# Mutating a minibinder against a bacterial DUF4911 domain-containing protein

The target is a bacterial DUF4911 domain-containing protein.

Target sequence: MLIAVITNRWRRSVIQCRTVSRYVRLDRKDISYVRYVFEGYDGVANVTTVDGLRAVVKVTAVPDFVDVVDGIIEALSREIRCELLS

Starting minibinder: GPSPEEILRRLRQELERAREGHARRLRETRERFAGSDDEEFGQRVLRLTNAIVADRSRAIRARLRAVAAQ

A model of the two together, with the target as the first chain:
């Protein structure tokens, strides 16, 4: 009983991983720029184009890096259309 | 929660990592676009990178001052 209880708690703790996503609407001409910018922050976020026609990208990060992602989005929004959708 | 000493240590490490990452990104961007038709794109990336680091460094320093004042 004790071994099984310890193993179950350890298993839940080890495999539980959470990410946070930001969906951002851009102009189509800016998709490659935004991807390049985020790729320069290795290990912070992953960027996926989820709707190329409407220029929506998904920025995924672990919770610890969400403030960094939001800072990058804020800086981008001062020079391009960069609308946070959710 | 974490002690003030631990918060200060983490903030100083964060600032150093931001500076090191900034230097690397500047170097890589310069190398990537040196002598290319995309030099304007490279300059745009460099300008944004500097703005991001300036904003982040300012925020980290403000947090350091706030914690140190406790």
């Amino acid at each position: 009983m004790l071994i099984a209880v310890i193993t179950n708690r350890w298993r839940r703790s080890v495999i539980q991983c959470r990410t946070v996503s930001r969906y951002v609407r851009l102009d189509r001409k800016d998709i490659s720029y935004v991807r390049y910018v985020f790729e320069g922050y290795d290990g912070v976020a992953n960027v996926t184009t989820v709707d190329g026609l409407r220029a929506v990208v998904k920025v995924t990060a672990v919770p610890d890096f969400v403030d960094v992602v939001d800072g990058i989005i804020e800086a981008l929004s001062r020079e391009i259309r960069c609308e946070l959708l959710s | 929660g974490p002690s003030p000493e631990e918060i200060l240590r983490r903030l100083r490490q964060e600032l150093e990592r931001a500076r090191e990452g900034h230097a690397r990104r500047l170097r890589e961007t310069r190398e990537r676009f040196a002598g290319s038709d995309d030099e304007e794109f490279g300059q745009r990336v460099l300008r944004l990178t500097n703005a991001i680091v300036a904003d982040r460094s300012r925020a980290i320093r403000a947090r350091l001052r706030a914690v140190a004042a406790q």

All structures and binding outcomes here are computed predictions, not measurements.

## Helix 1 and the near end of helix 2

The R25M mutant is predicted to keep about the binding strength of its parent, the starting design. On binder helix 1, R25 lies against target G40 and Y41. Methionine keeps both and adds target V37, while binder T29 gains a hydrogen bond to target Y36. The extra contacts bring no clear advantage, so R25 stays.

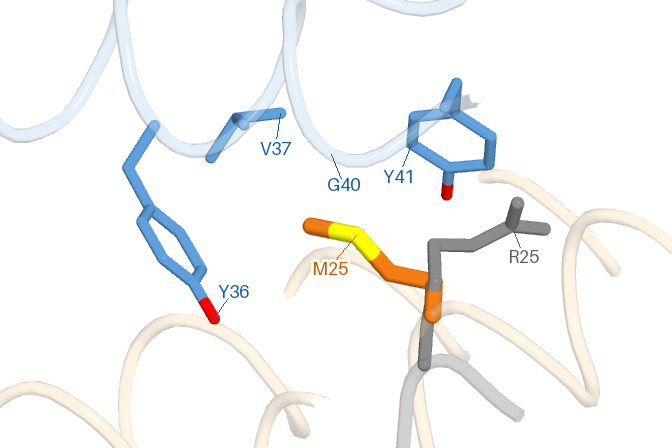
R25M beside target Y36, V37, G40 and Y41, with the old side chain gray, the new one orange and target residues blue. The close-ups each come from a single predicted structure, whose polar contacts are dashed; the text goes by what most predictions agree on, which may be fewer bonds.

With F41H, predicted engagement with the target fades. On binder helix 2, F41 rests against target Y33 and Y36, whereas the histidine mutant cannot be placed reliably. A polar ring may be a poor match for these tyrosines.

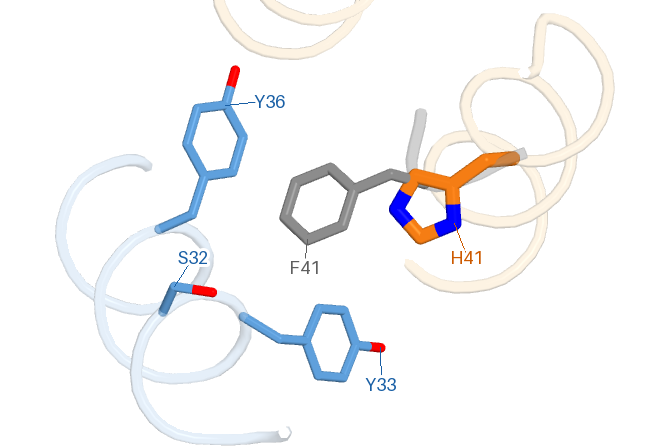
F41H overlaid on the parent's pose, near target S32, Y33 and Y36.

For R47E, predicted affinity falls far below the parent's. R47 on helix 2 only grazes target E79, and the mutant has no dependable pose. So slight a contact hardly explains the loss, but the new glutamate may repel E79, which also forms a salt bridge with binder R44.

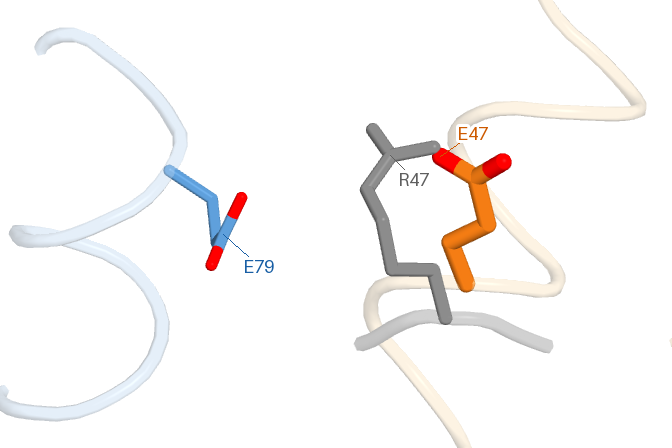
R47E next to target E79.

## Along helix 1

R17Q appears beneficial to predicted binding, and this mutant becomes the parent. Neither arginine nor glutamine makes a lasting contact with the target from here, so the contacts do not explain the gain.

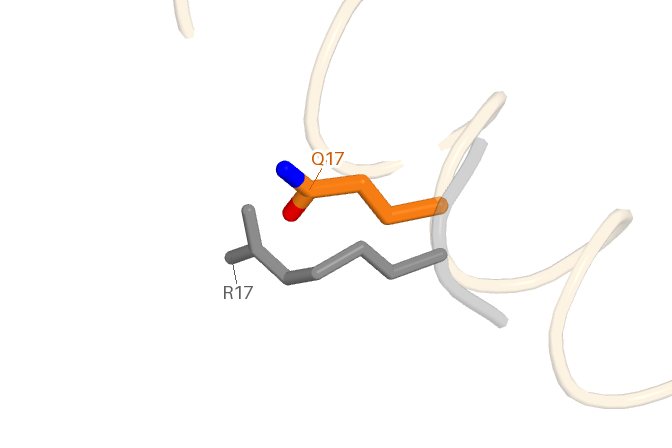
R17Q, with no target residue close enough to draw.

The modelled interaction of the F33I mutant loses a great deal of strength against the new parent. Binder F33 leans on target Y36, and with isoleucine the binding mode is uncertain. A shorter, branched side chain probably cannot replace the broad contact between two aromatic rings.

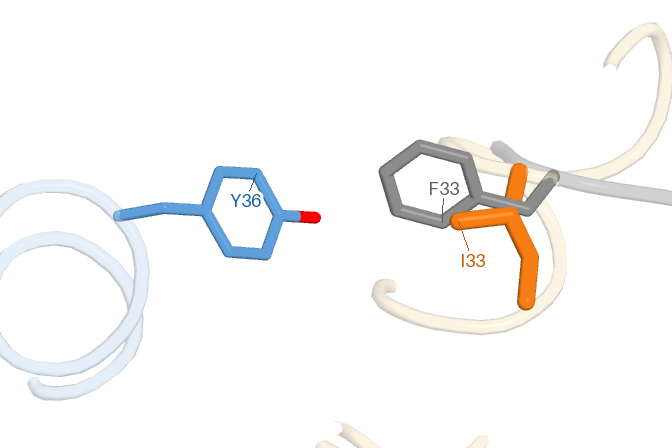
F33I overlaid on the parent's pose, beside target Y36.

## The hydrophobic face of helix 2

The I52V mutant's engagement is expected to fade sharply. Binder I52 sits among target Y41, I72 and A75, while valine yields no trustworthy pose. It is only one carbon smaller, which suggests that this patch needs close filling.

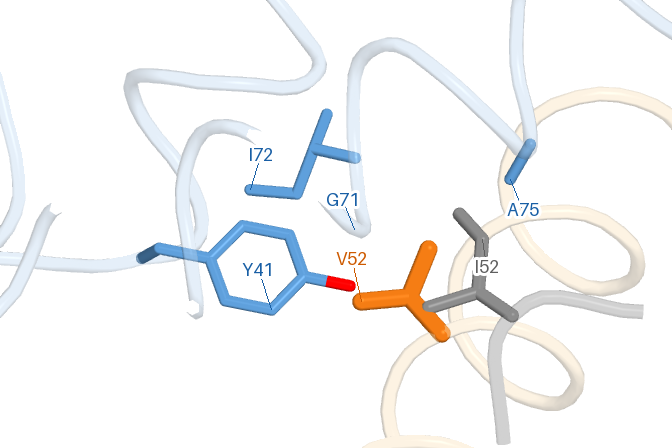
I52V among target Y41, G71, I72 and A75.

L48A leaves predicted affinity greatly diminished. Binder L48 covers target V37, A75 and L76, and the alanine mutant has no well-defined placement. A lone methyl group presumably cannot reach across this nonpolar surface.

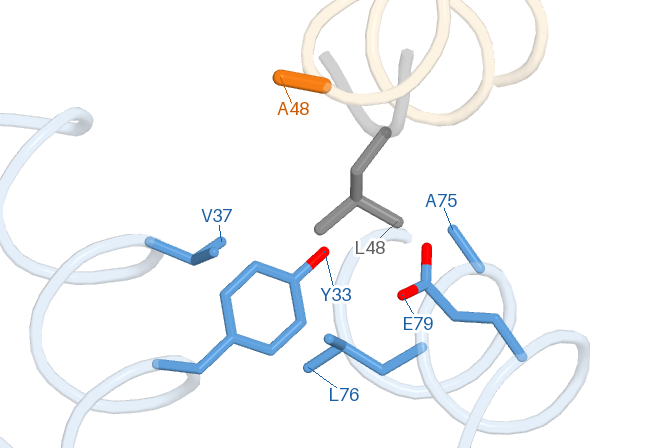
L48A overlaid on the parent's pose, with target Y33, V37, A75, L76 and E79.

F41L+L48A appears highly detrimental to modelled binding. It removes both the binder ring that meets target Y33 and Y36 and the leucine that meets target V37, A75 and L76, and no reliable complex emerges. Since L48A alone is already very damaging, this says little about leucine at position 41.

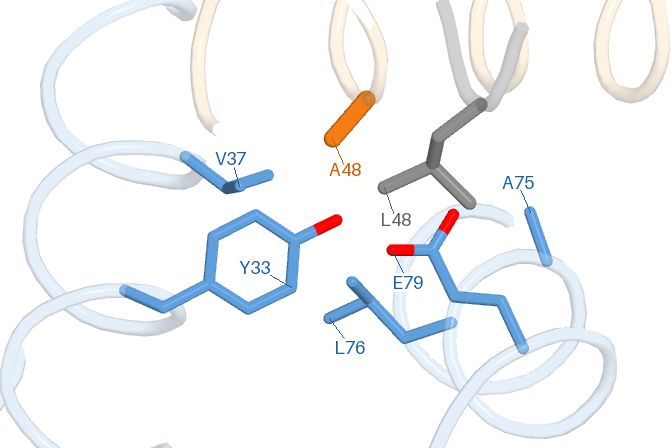
The L48A site of F41L+L48A, with target Y33, V37, A75, L76 and E79.

## Helix 1 charges and helix 2 packing

The R32E mutant's predicted interaction loses strength against the parent, which still carries only R17Q. R32 on helix 1 lies along target Y36. Glutamate keeps that contact and adds a hydrogen bond to it, but binder R25 loses touch with target Y41. A negative charge near target E39 may cost more than the hydrogen bond returns.

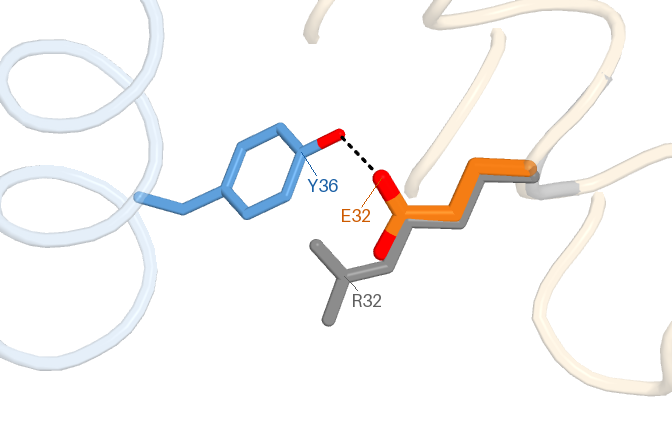
R32E beside target Y36.

With E28R+L48M, predicted engagement intensifies greatly, and both mutations pass into the parent. On helix 1, E28 has no steady partner, whereas R28 forms a salt bridge with target D42. On helix 2, M48 keeps leucine's contacts with target V37, A75 and L76 and extends to Y33 and E79. Elsewhere, binder R32 picks up target E39 and binder V45 picks up target V37, while binder I52 lets go of target A75.

Both mutations make chemical sense: one offers a positive charge to an acidic loop residue, and the other spreads a longer, flexible chain over the nonpolar patch. Neither is tested alone, so the credit cannot be divided.

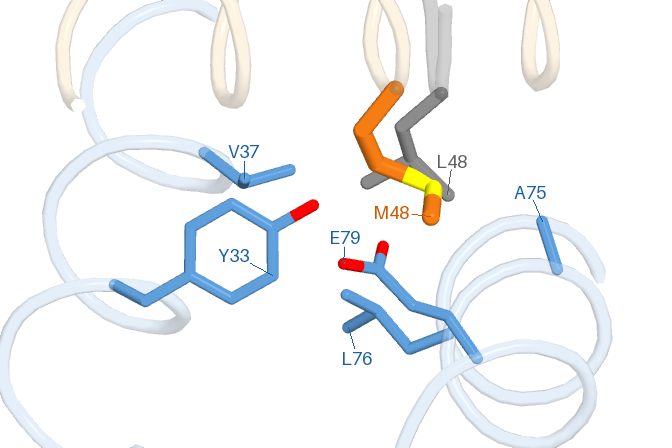
The L48M site of E28R+L48M, with target Y33, V37, A75, L76 and E79.

On this new parent, I52V lowers predicted affinity. Isoleucine touches target Y41 and I72, but valine reaches only I72. The salt bridge from binder R28 to target D42 also disappears, as does the packing of binder R32 against target E39. A small gap under helix 2 may thus alter how helix 1 sits.

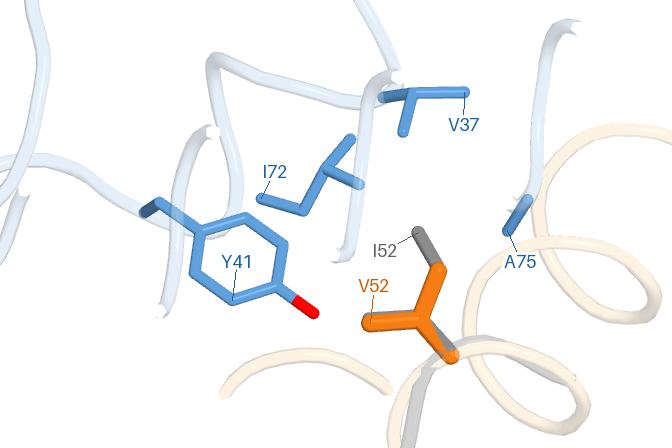
I52V among target V37, Y41, I72 and A75.

R32E on the same parent appears severely detrimental to computed binding. Binder R32 now lies against target Y36 and E39, with a hydrogen bond to the first and a salt bridge to the second. Glutamate retains only the packing against Y36, and binder V45 loses target V37. Turning an established ion pair into like charges could explain why the penalty is larger than before.

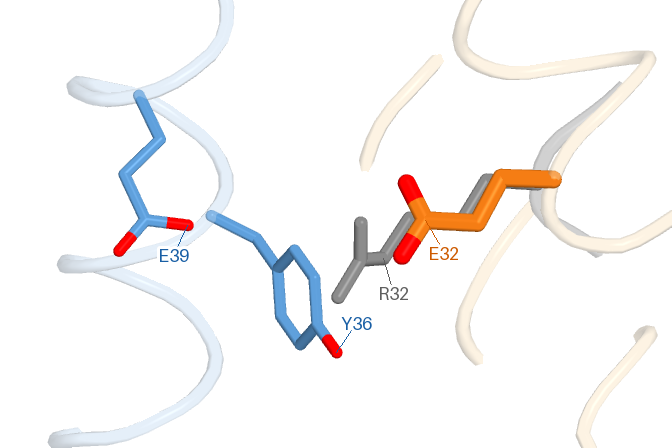
R32E with target Y36 and E39.

The M48S+I52V mutant's interaction is predicted to be far weaker than the parent's. Binder M48 spans target Y33, V37, A75, L76 and E79, and binder I52 covers target Y41 and I72. With both shortened, the complex cannot be modelled with confidence. Lost hydrophobic burial is the likely cause, though serine's share is not isolated.

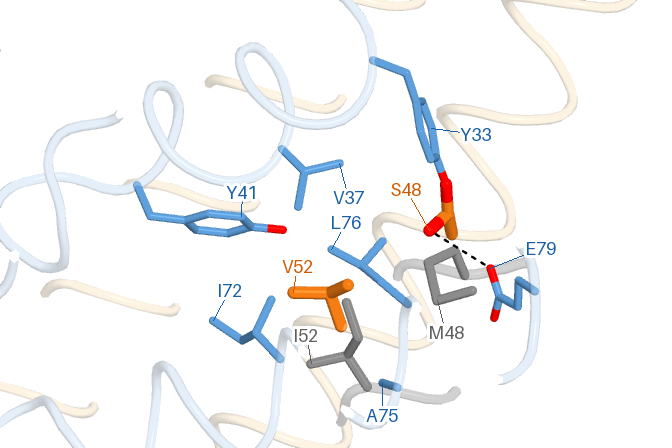
M48S+I52V with target Y33, V37, Y41, I72, A75, L76 and E79.

The I52F mutant's modelled engagement drops steeply. Where isoleucine fits against target Y41 and I72, phenylalanine gives no convincing pose, perhaps because the ring is too bulky. Together with valine, this suggests that the site selects for size and shape as well as hydrophobicity.

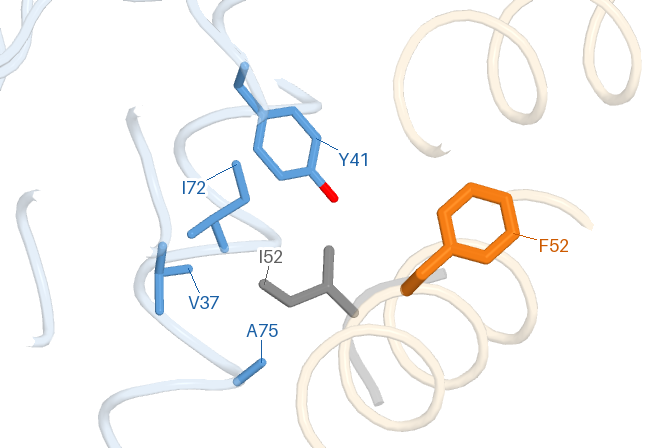
I52F overlaid on the parent's pose, among target V37, Y41, I72 and A75.

## Around the target's tyrosines

F41T improves predicted affinity and is carried forward. Binder F41 touches target Y33 and Y36, while threonine keeps only Y36, and binder M48 also loses target Y33. These lost contacts do not explain a gain. A ring is evidently dispensable in this parent, and a compact side chain may let the helix settle more comfortably than phenylalanine does. Histidine, tried on the starting design, keeps much of that bulk.

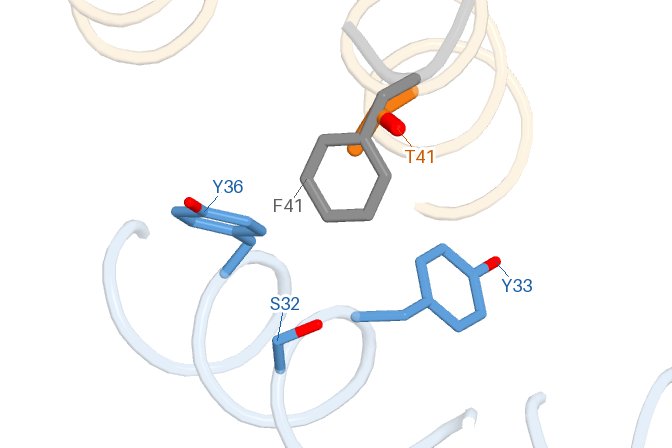
F41T near target S32, Y33 and Y36.

R25M, made on the F41T parent, appears strongly detrimental to predicted binding. Both side chains rest against target G40 and Y41, but arginine now also donates a hydrogen bond to the G40 backbone, which methionine's side chain cannot do. Binder I52 regains target A75 without rescuing the mutant. The starting design lacks that hydrogen bond, which may be why the same mutation is neutral there.

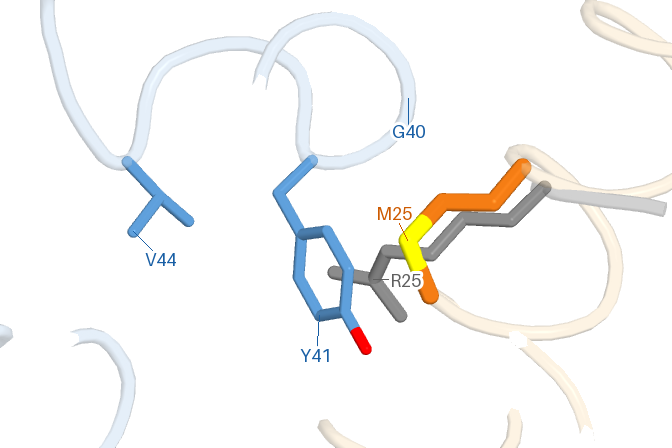
R25M near target G40, Y41 and V44.

## The whole interface

The best design overall is R17Q+E28R+F41T+L48M. It is predicted to bind far better than the starting design, with a confidently modelled interface.

Final sequence: GPSPEEILRRLRQELEQAREGHARRLRRTRERFAGSDDEETGQRVLRMTNAIVADRSRAIRARLRAVAAQ

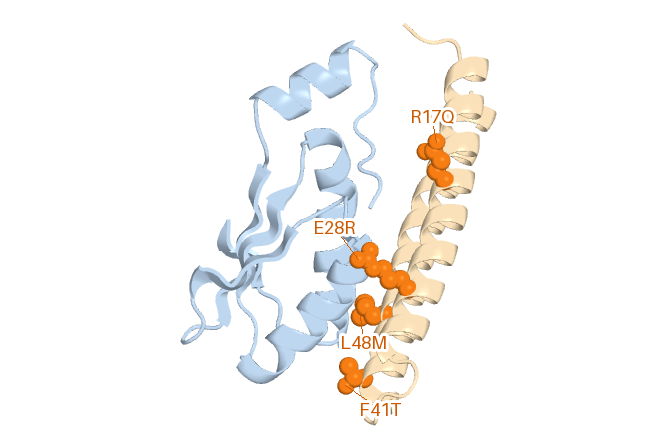
The final complex, with the target pale blue, the binder pale orange and side chains that differ from the start as orange spheres.

On binder helix 2, the predictions favor well-fitted nonpolar side chains flanked by salt bridges. Position 48 suits a long hydrophobic residue, here methionine, over target V37, A75 and L76. Position 52 prefers isoleucine against target Y41 and I72, and position 41 does well with threonine beside target Y36. Three unmutated binder residues complete this face: V45 meets target Y33, Y36 and V37, R44 pairs with target D30 and E79, and D55 pairs with target R78.

On binder helix 1, they favor an aromatic F33 against target Y36, along with arginines that both pack and make polar contacts: R25 at the backbone of target G40, and R32 at target Y36 and E39. Binder R28 ends up hydrogen bonding to the backbone of target E39 instead of pairing with D42. Glutamine is preferred at binder position 17, for no reason visible in the contacts.

The changes to avoid in the binder, going by these predictions, are glutamate at 32 or 47, a very small residue at 48, valine or phenylalanine at 52, isoleucine at 33, histidine at 41, and losing R25 once its hydrogen bond to the target backbone has formed.